Design review of a two-helix minibinder against a DNA-directed RNA polymerase

The starting design was a 73-residue minibinder with an acidic N-terminal stretch and two helices, and it had no reliably placed position on its target. That target was a DNA-directed RNA polymerase from a marine sediment metagenome, possibly just one domain of the protein.

Target sequence: MMLSIHNMLLPSCGEPIVTPTLDMVFGCYYLTTISPGAKGEGTILGSFGEAKLTYELGAIDLRAEIEVRDQQRGGQRVRTSVGRIIFNEVLPPKLDFYNKAIDKSSLKQIVTDCYRLLSNEDMAAVLDDLKQLGFYYATKSVDCFLVLALVA

Starting design: GPDDDDDDDEELNKLMAEFPKLMDELRRLVIELYKKIKNGASPKEIKKLLKKIYKTIIKGIKTLIKIIKKMLQ

Backbone model:
């Protein structure tokens, strides 16, 4: 007996409709893990936008733990990373800020939560954004590792 | 089936967690190496560090191969 793709994607008891791909999970996990001792660790910044700019200028590492005001959530100070900020930016504004390393189960839950909140078109856009994000940072992480290995 | 996914998810999570740790370790060791060379560390200290760097690179490559094999399933 062969299971169809339709049967595997249909929810039965709140199970996720779409299973994240391996490269999605790998890239998203890399992006959201904290690198202890990374450049700029402990930097205090006034907004998520300022944090991203500081990273783009090379003053802090993508995965450094920093302290940033979350302007959308009342200016609450959070200890996070630019990587986590970038990840959360592809999500609907209604979702809370996911301030943790995003493994496969977390990503499944996020996709399920997005599905409950969004139209089919908006859901497709979020899934495509997550796919692009995961692929990009999976590639970047491997490239960074290979560069480090070559200079050693 | 769905039951198989839990065991694969745990192994996948281990691999996904291991690679960033190995990259962080390699970066730290490379930075330490350049500092020791600049500060005139002994050849013995430098050789010890290079051996550790080599081991970390090999672990990273092995981890990547395992991840790529899972991607090709």
């Amino acid at each position: 007996m062969m299971l169809s793709i339709h049967n595997m994607l249909l929810p039965s008891c709140g199970e996720p409709i779409v299973t994240p791909t391996l490269d999605m999970v790998f890239g998203c996990y890399y992006l959201t893990t904290i690198s202890p001792g990374a450049k700029g660790e402990g930097t205090i910044l006034g907004s998520f936008g300022e944090a991203k700019l500081t990273y783009e200028l090379g003053a802090i590492d993508l995965r450094a733990e920093i302290e940033v005001r979350d302007q959308q959530r009342g200016g609450q100070r959070v200890r996070t990373s630019v990587g986590r900020i970038i990840f959360n930016e592809v999500l609907p504004p209604k979702l809370d800020f996911y301030n943790k390393a995003i493994d496969k189960s977390s990503l499944k839950q996020i996709v399920t939560d997005c599905y409950r909140l969004l139209s089919n078109e908006d859901m497709a856009a979020v899934l495509d954004d997550l796919k692009q994000l995961g692929f990009y940072y999976a590639t970047k992480s491997v490239d960074c590792f290979l560069v480090l290995a070559l200079v050693a | 089936g769905p039951d198989d996914d839990d065991d694969d998810d745990e192994e996948l999570n281990k691999l996904m967690a291991e690679f960033p740790k190995l990259m962080d370790e390699l970066r730290r060791l490379v930075i330490e190496l350049y500092k020791k060379i600049k500060n005139g560390a002994s050849p013995k200290e430098i050789k010890k560090l290079l051996k550790k760097i080599y081991k970390t690179i090999i672990k990273g490559i092995k981890t990547l191969i395992k991840i790529i094999k899972k991607m090709l399933q």

All structures and binding effects described here were computed by prediction, and none was measured. Each variant was built on the incumbent, the best design up to that point, and compared with it. Edits always refer to binder residues.

The first variant combined A17G, F19M and I61R, and scored below the starting design. Neither sequence settled into a trustworthy pose, so no contacts could explain the difference.

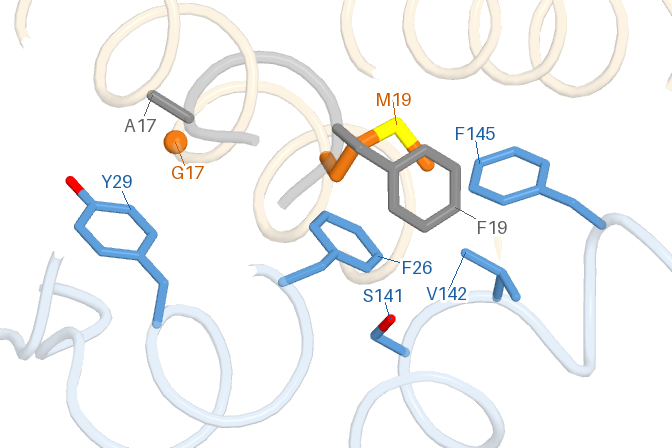
F19M and A17G are shown near target F26, Y29 and F145, with old side chains in gray, new ones in orange and target residues in blue. Here and below, any dashes link polar atoms that lie close in one sampled model; the discussion ignores those that don't recur across predictions.

F19N, D24M and K70L together also gave a predicted loss. They removed an aromatic ring and two charges, but the binder's placement remained uncertain and the cause could not be traced to an interface.

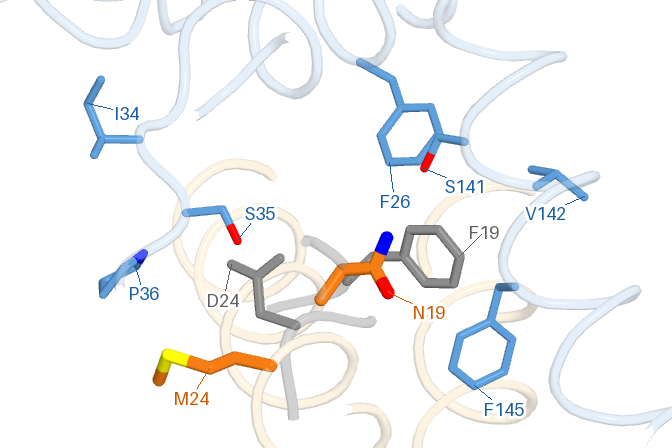
D24M and F19N are shown with target F26, S35 and F145.

The predicted effect of P20V, R27K and K51I was positive, and this variant became the incumbent. The binder now took a defined pose. V20 lay against target Y29, while K27 formed a salt bridge with target D61 and touched L148, though it also sat near the positive R63. I51, on the second helix, made no lasting target contact. Proline disrupts helical hydrogen bonding, so its removal may have steadied the first helix, but the three edits were not tested separately.

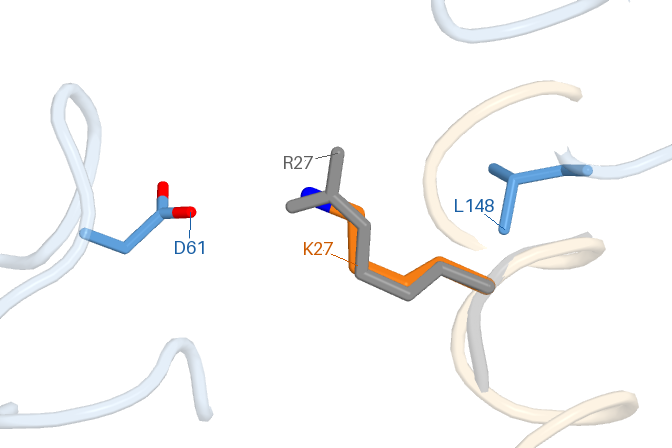
R27K is shown with target D61 and L148.

L26Y with M71R was disfavored by the calculation. L26 had rested on target F145 and L148, whereas the tyrosine met C144 instead. At the end of the second helix, M71 had covered target L22, D23 and F26. Arginine kept L22 and made a salt bridge with D23, but both it and binder I67 lost F26. The new charge pair apparently did not repay the lost hydrophobic packing.

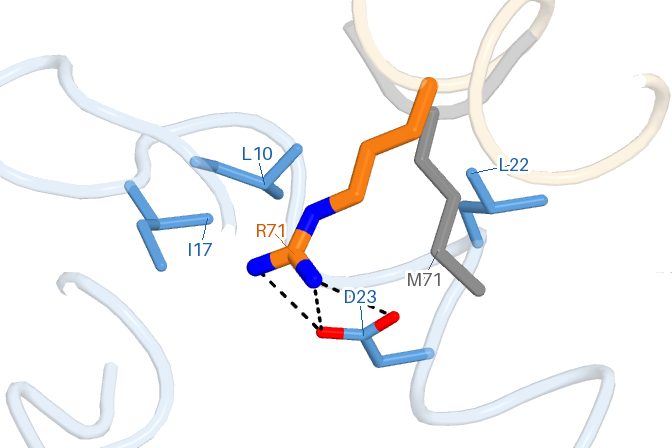
M71R is shown near target L22 and D23, with the old binder superimposed on the new pose.

M16W and T56M scored far below the incumbent, and the pose became unreliable. M16 had fitted against target V25, F26 and Y29, while T56 had only grazed F145. A rigid indole may have been too bulky where flexible methionine had served, although T56M could have contributed.

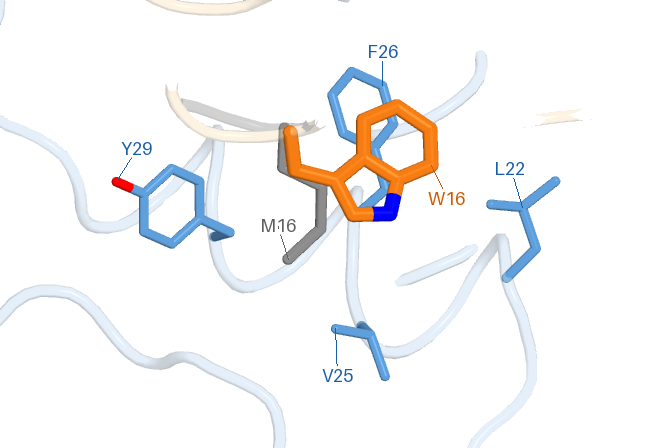
M16W is shown with target L22, V25, F26 and Y29.

L26Y, this time with V30L, produced a predicted loss. The tyrosine kept target F145 and L148 and hydrogen-bonded to the backbone of L148 and A149. L30 packed against L148, which valine had only brushed. However, binder M23 traded target C144 for S141, and binder I67 and M71 both lost target F26. The larger side chains may have gained local contacts at the expense of the wider fit.

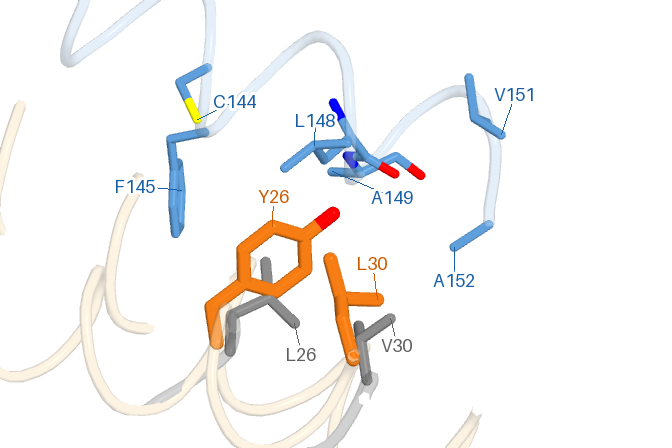
L26Y and V30L are shown with target F145, L148, A149 and V151.

The pair V20E and M23H scored below the incumbent and left no dependable pose. V20 had contacted target Y29, and M23 had lain against Y30, C144 and F145. Placing a charge and a polar ring on this largely aromatic surface probably cost hydrophobic burial.

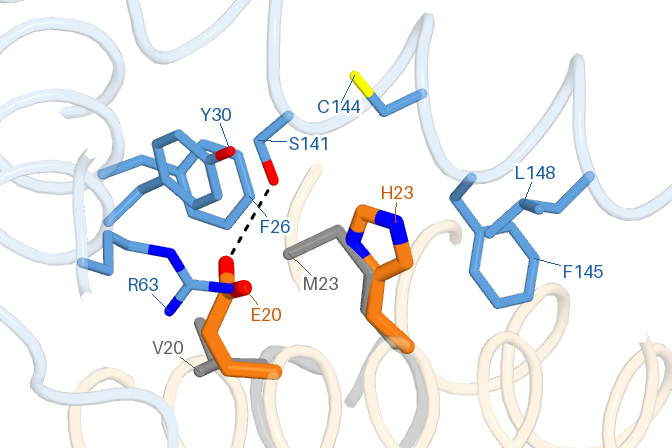
M23H and V20E are shown with target Y30, C144 and F145.

For D24N with L64I, the predicted effect was negative. D24 had packed against target S35, hydrogen-bonded to it and formed a salt bridge with R63. Neutral asparagine retained only the hydrogen bond. L64 had sat against target V142, but isoleucine merely skimmed V142 and F145. Either change could explain the loss, which new contacts from binder V20 to target T33 and binder M23 to target S141 did not offset.

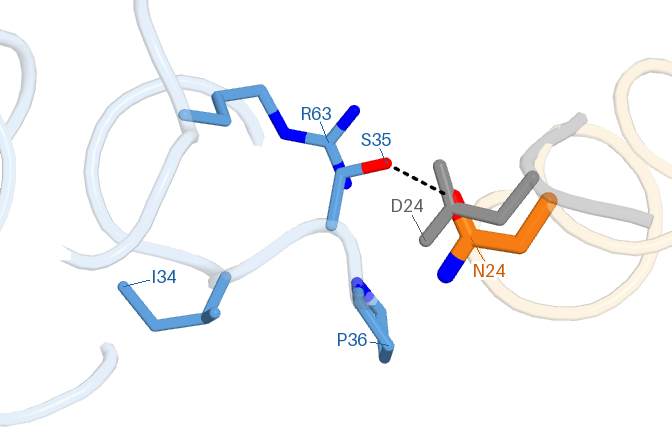
D24N is shown with target I34, S35, P36 and R63.

A17G with D24E brought a large predicted loss, and the binder could no longer be placed with confidence. A17 had made only slight contact with target Y29. Glutamate preserved the charge of D24 but added a methylene, which may have spoiled the geometry for meeting both S35 and R63. Glycine could also have loosened the helix.

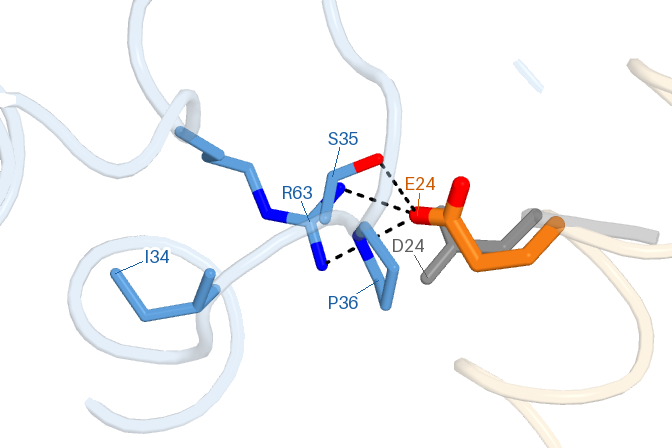
D24E is shown with target I34, S35, P36 and R63.

K55I with I67L was favored by the calculation and was carried forward. Position 55 had no persistent target contact before or after, and L67 lay on target F26 as isoleucine had. Binder K27 was no longer close to the like charge of target R63. That relief, or leucine's greater preference for helices, may have helped, but the contacts offered no firm explanation.

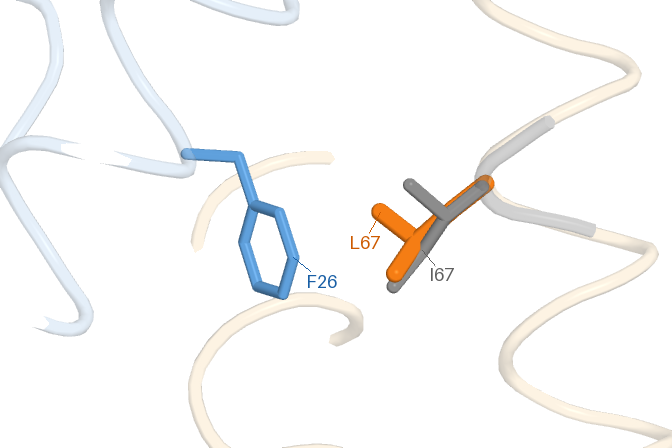
I67L is shown with target F26.

L26Q and K70N scored below the new incumbent. Glutamine kept target F145 and L148 but gave up the contact leucine now made with A149. N70 lost the lysine's faint touch on target L22. Binder M23 also lost target C144, and binder K27 lost L148, suggesting a looser fit along the first helix.

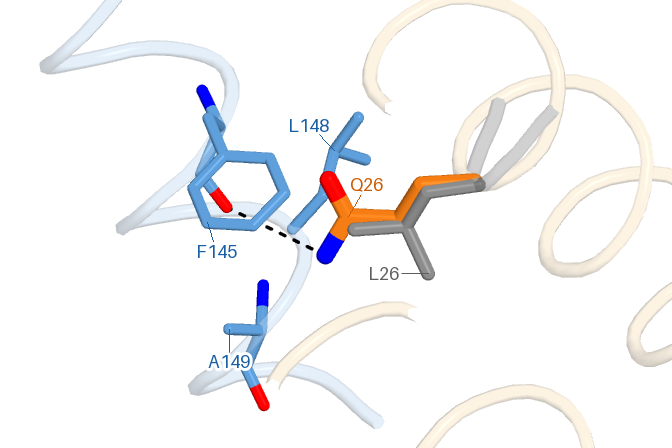
L26Q is shown with target F145, L148 and A149.

L26K with M71D scored about level with the incumbent, which was retained. K26 still packed on target F145 and L148 and added hydrogen bonds to the backbone of C144 and F145, while D71 kept the methionine's contact with L22. The pose shifted, so that binder N13 hydrogen-bonded to target D103 and binder V20 reached F26. Binder M23, K27 and L64 lost target C144, L148 and V142, respectively. These gains and losses seemed to cancel.

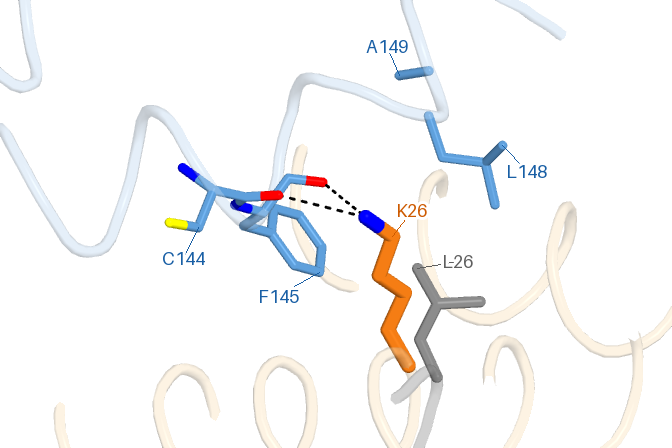
L26K is shown with target C144, F145, L148 and A149.

A predicted loss followed I57Y and L64M. The tyrosine kept the isoleucine's contact with target A149 and added F145, but methionine only grazed V142. As with L64I, replacing this leucine weakened its packing, which may have outweighed the added aromatic contact.

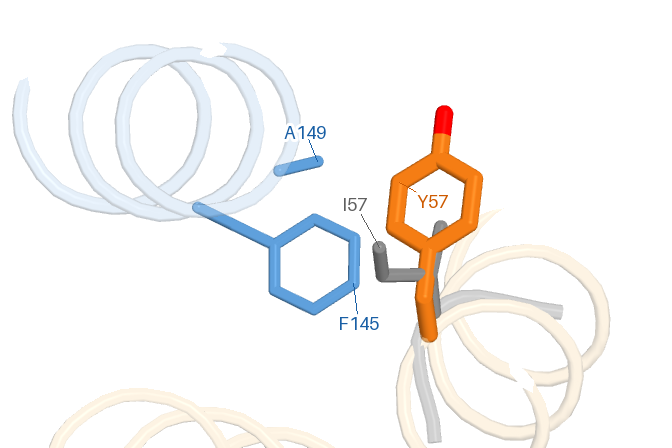
I57Y is shown with target F145 and A149.

D9E, L67F and K70I were disfavored in the calculation. D9 had formed salt bridges with target K104 and K108. The longer glutamate still touched K104 but paired only with K108. F67 stayed on target F26, I70 remained marginal at L22, and binder K27 moved back near target R63. Less favorable electrostatics was a plausible cause.

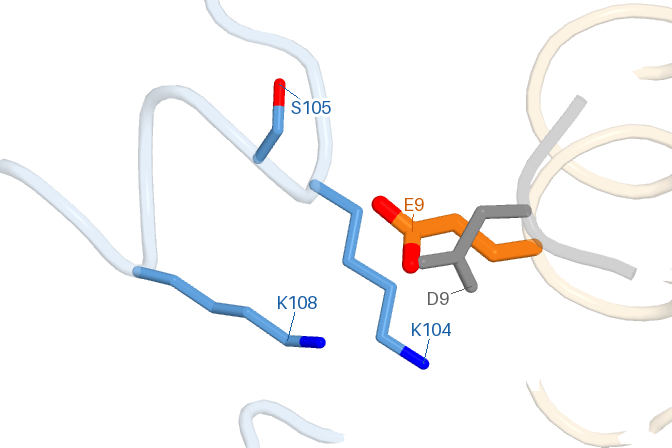
D9E is shown with target K104, S105 and K108.

V20Y with I57F scored below the incumbent. Where valine had touched only target Y29, tyrosine reached F26, Y29, Y30 and S141, with hydrogen bonds to S141 and the F26 backbone. F57 added target F145 to the existing A149 contact. This more extensive interface did not itself explain the loss, though the rings may have crowded it.

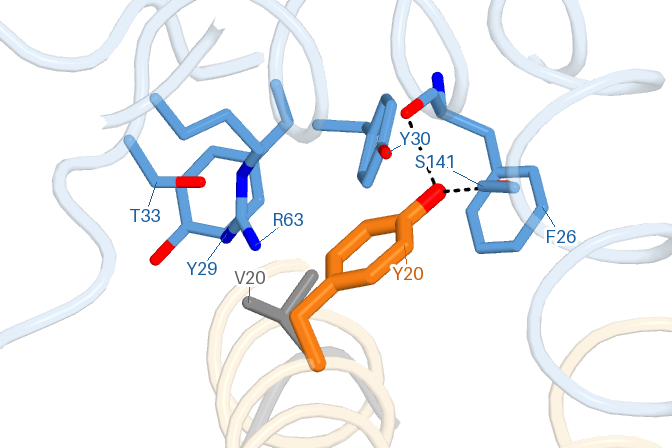
V20Y is shown with target F26, Y29, Y30 and S141.

The predicted effect of V20F with M71L was likewise negative. Phenylalanine spread across the same four target residues as tyrosine, and L71 kept the contact with L22. Again the contacts showed no clear defect, but two losses involving a ring at position 20 suggested limited room there.

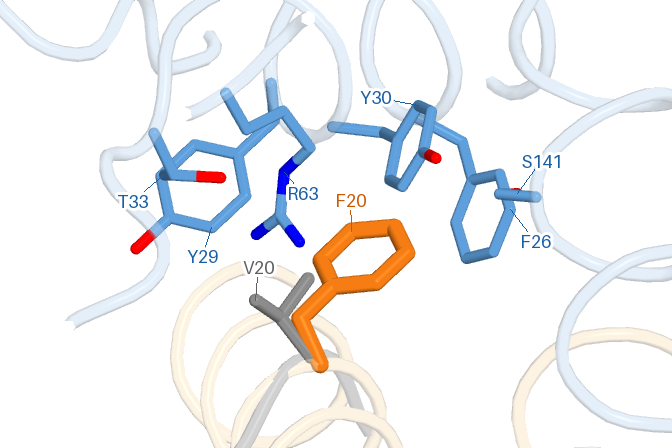
V20F is shown with target F26, Y29, Y30 and S141.

F19S and V20A were strongly disfavored by the calculation, and no credible pose remained. F19 had packed against target F26 and F145, next to the contact between V20 and target Y29. Shortening both side chains probably removed much of the interface's hydrophobic center.

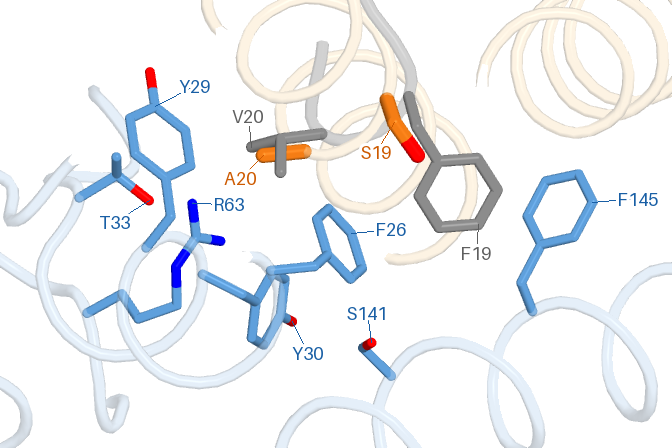
V20A and F19S are shown with target F26, Y29, Y30 and F145.

L12N with A17G gave a predicted gain and became the incumbent. N12 contacted target L22 as leucine had, and G17 stayed at the fringe of Y29, so the contacts did not account for the result. Glycine's acceptance here pointed toward D24E as the likelier cause of their earlier joint loss, although the background had changed.

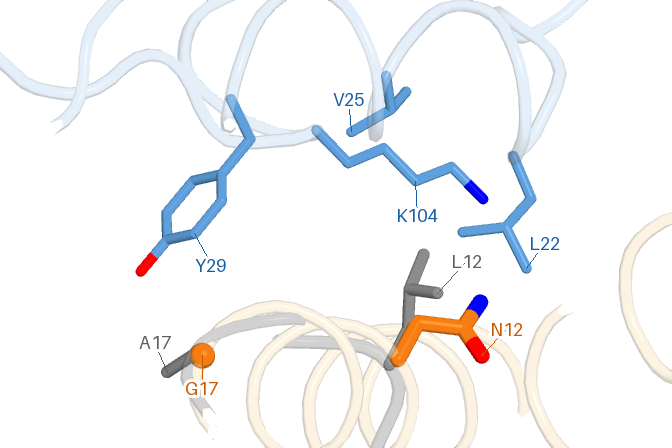
L12N and A17G are shown with target L22, V25, Y29 and K104.

M23L with Y34F scored above the incumbent and was kept. Leucine preserved the methionine's contacts with target Y30, C144 and F145. F34 exchanged the tyrosine's hydrogen bond to the backbone of target V151 for packing against that residue, and binder V30 gained packing on target L148. Both edits plausibly improved the nonpolar fit, though their shares were unresolved.

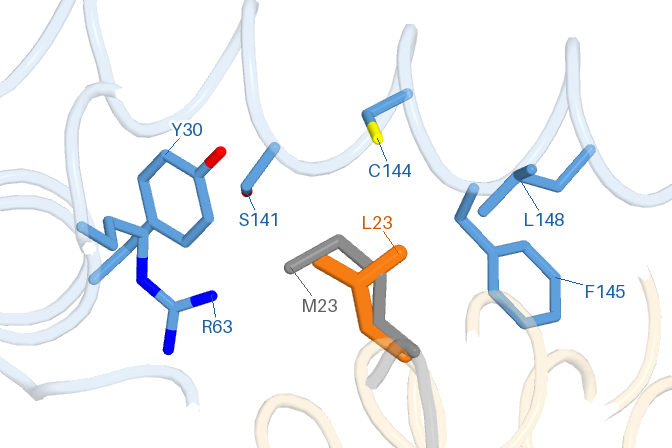
M23L is shown with target Y30, C144, F145 and L148.

That variant was the best overall, scoring far above the start with a confidently predicted interface. It carried L12N, A17G, P20V, M23L, R27K, Y34F, K51I, K55I and I67L.

Final design: GPDDDDDDDEENNKLMGEFVKLLDELKRLVIELFKKIKNGASPKEIKKLLIKIYITIIKGIKTLIKLIKKMLQ

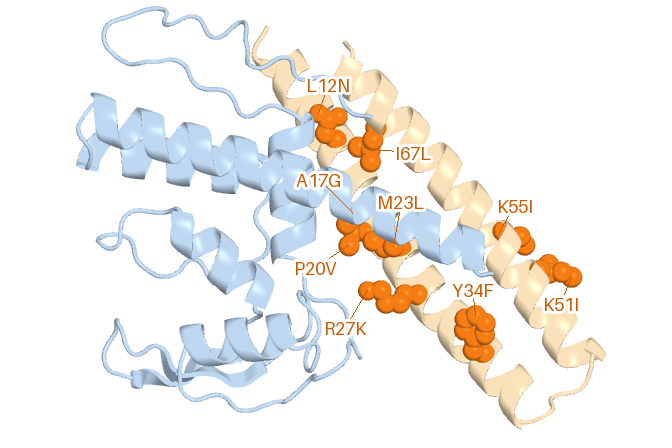
The whole final complex is shown with the target in pale blue, the binder in pale orange and side chains that differ from the start as orange spheres.

Since edits always came in groups, preferences at individual positions remained inferences. The predictions favored a close-fitting hydrophobic face on the first helix: flexible M16 against target V25, F26 and Y29, aromatic F19 against F26 and F145, compact V20 against Y29 and Y30, and L23 against Y30, C144 and F145. Binder L26, V30 and F34 extended that face toward target L148 and V151. On the second helix, they favored aliphatic residues, with I57 on target A149, I61 on F145, L64 on V142, L67 on F26 and M71 on L22, D23 and F26. At the edges, short acidic side chains were preferred, with D9 meeting target K104 and D24 meeting S35 and R63.

The predictions argued against new aromatic bulk at binder positions 16, 20, 26 and 57, against shrinking F19 and V20 together or making positions 20 and 23 polar, and against replacing L64 or either of those aspartates. Lysine at 26 and aspartate at 71 were tolerated together in a shifted pose, but extra contacts or hydrogen bonds alone did not ensure a predicted gain.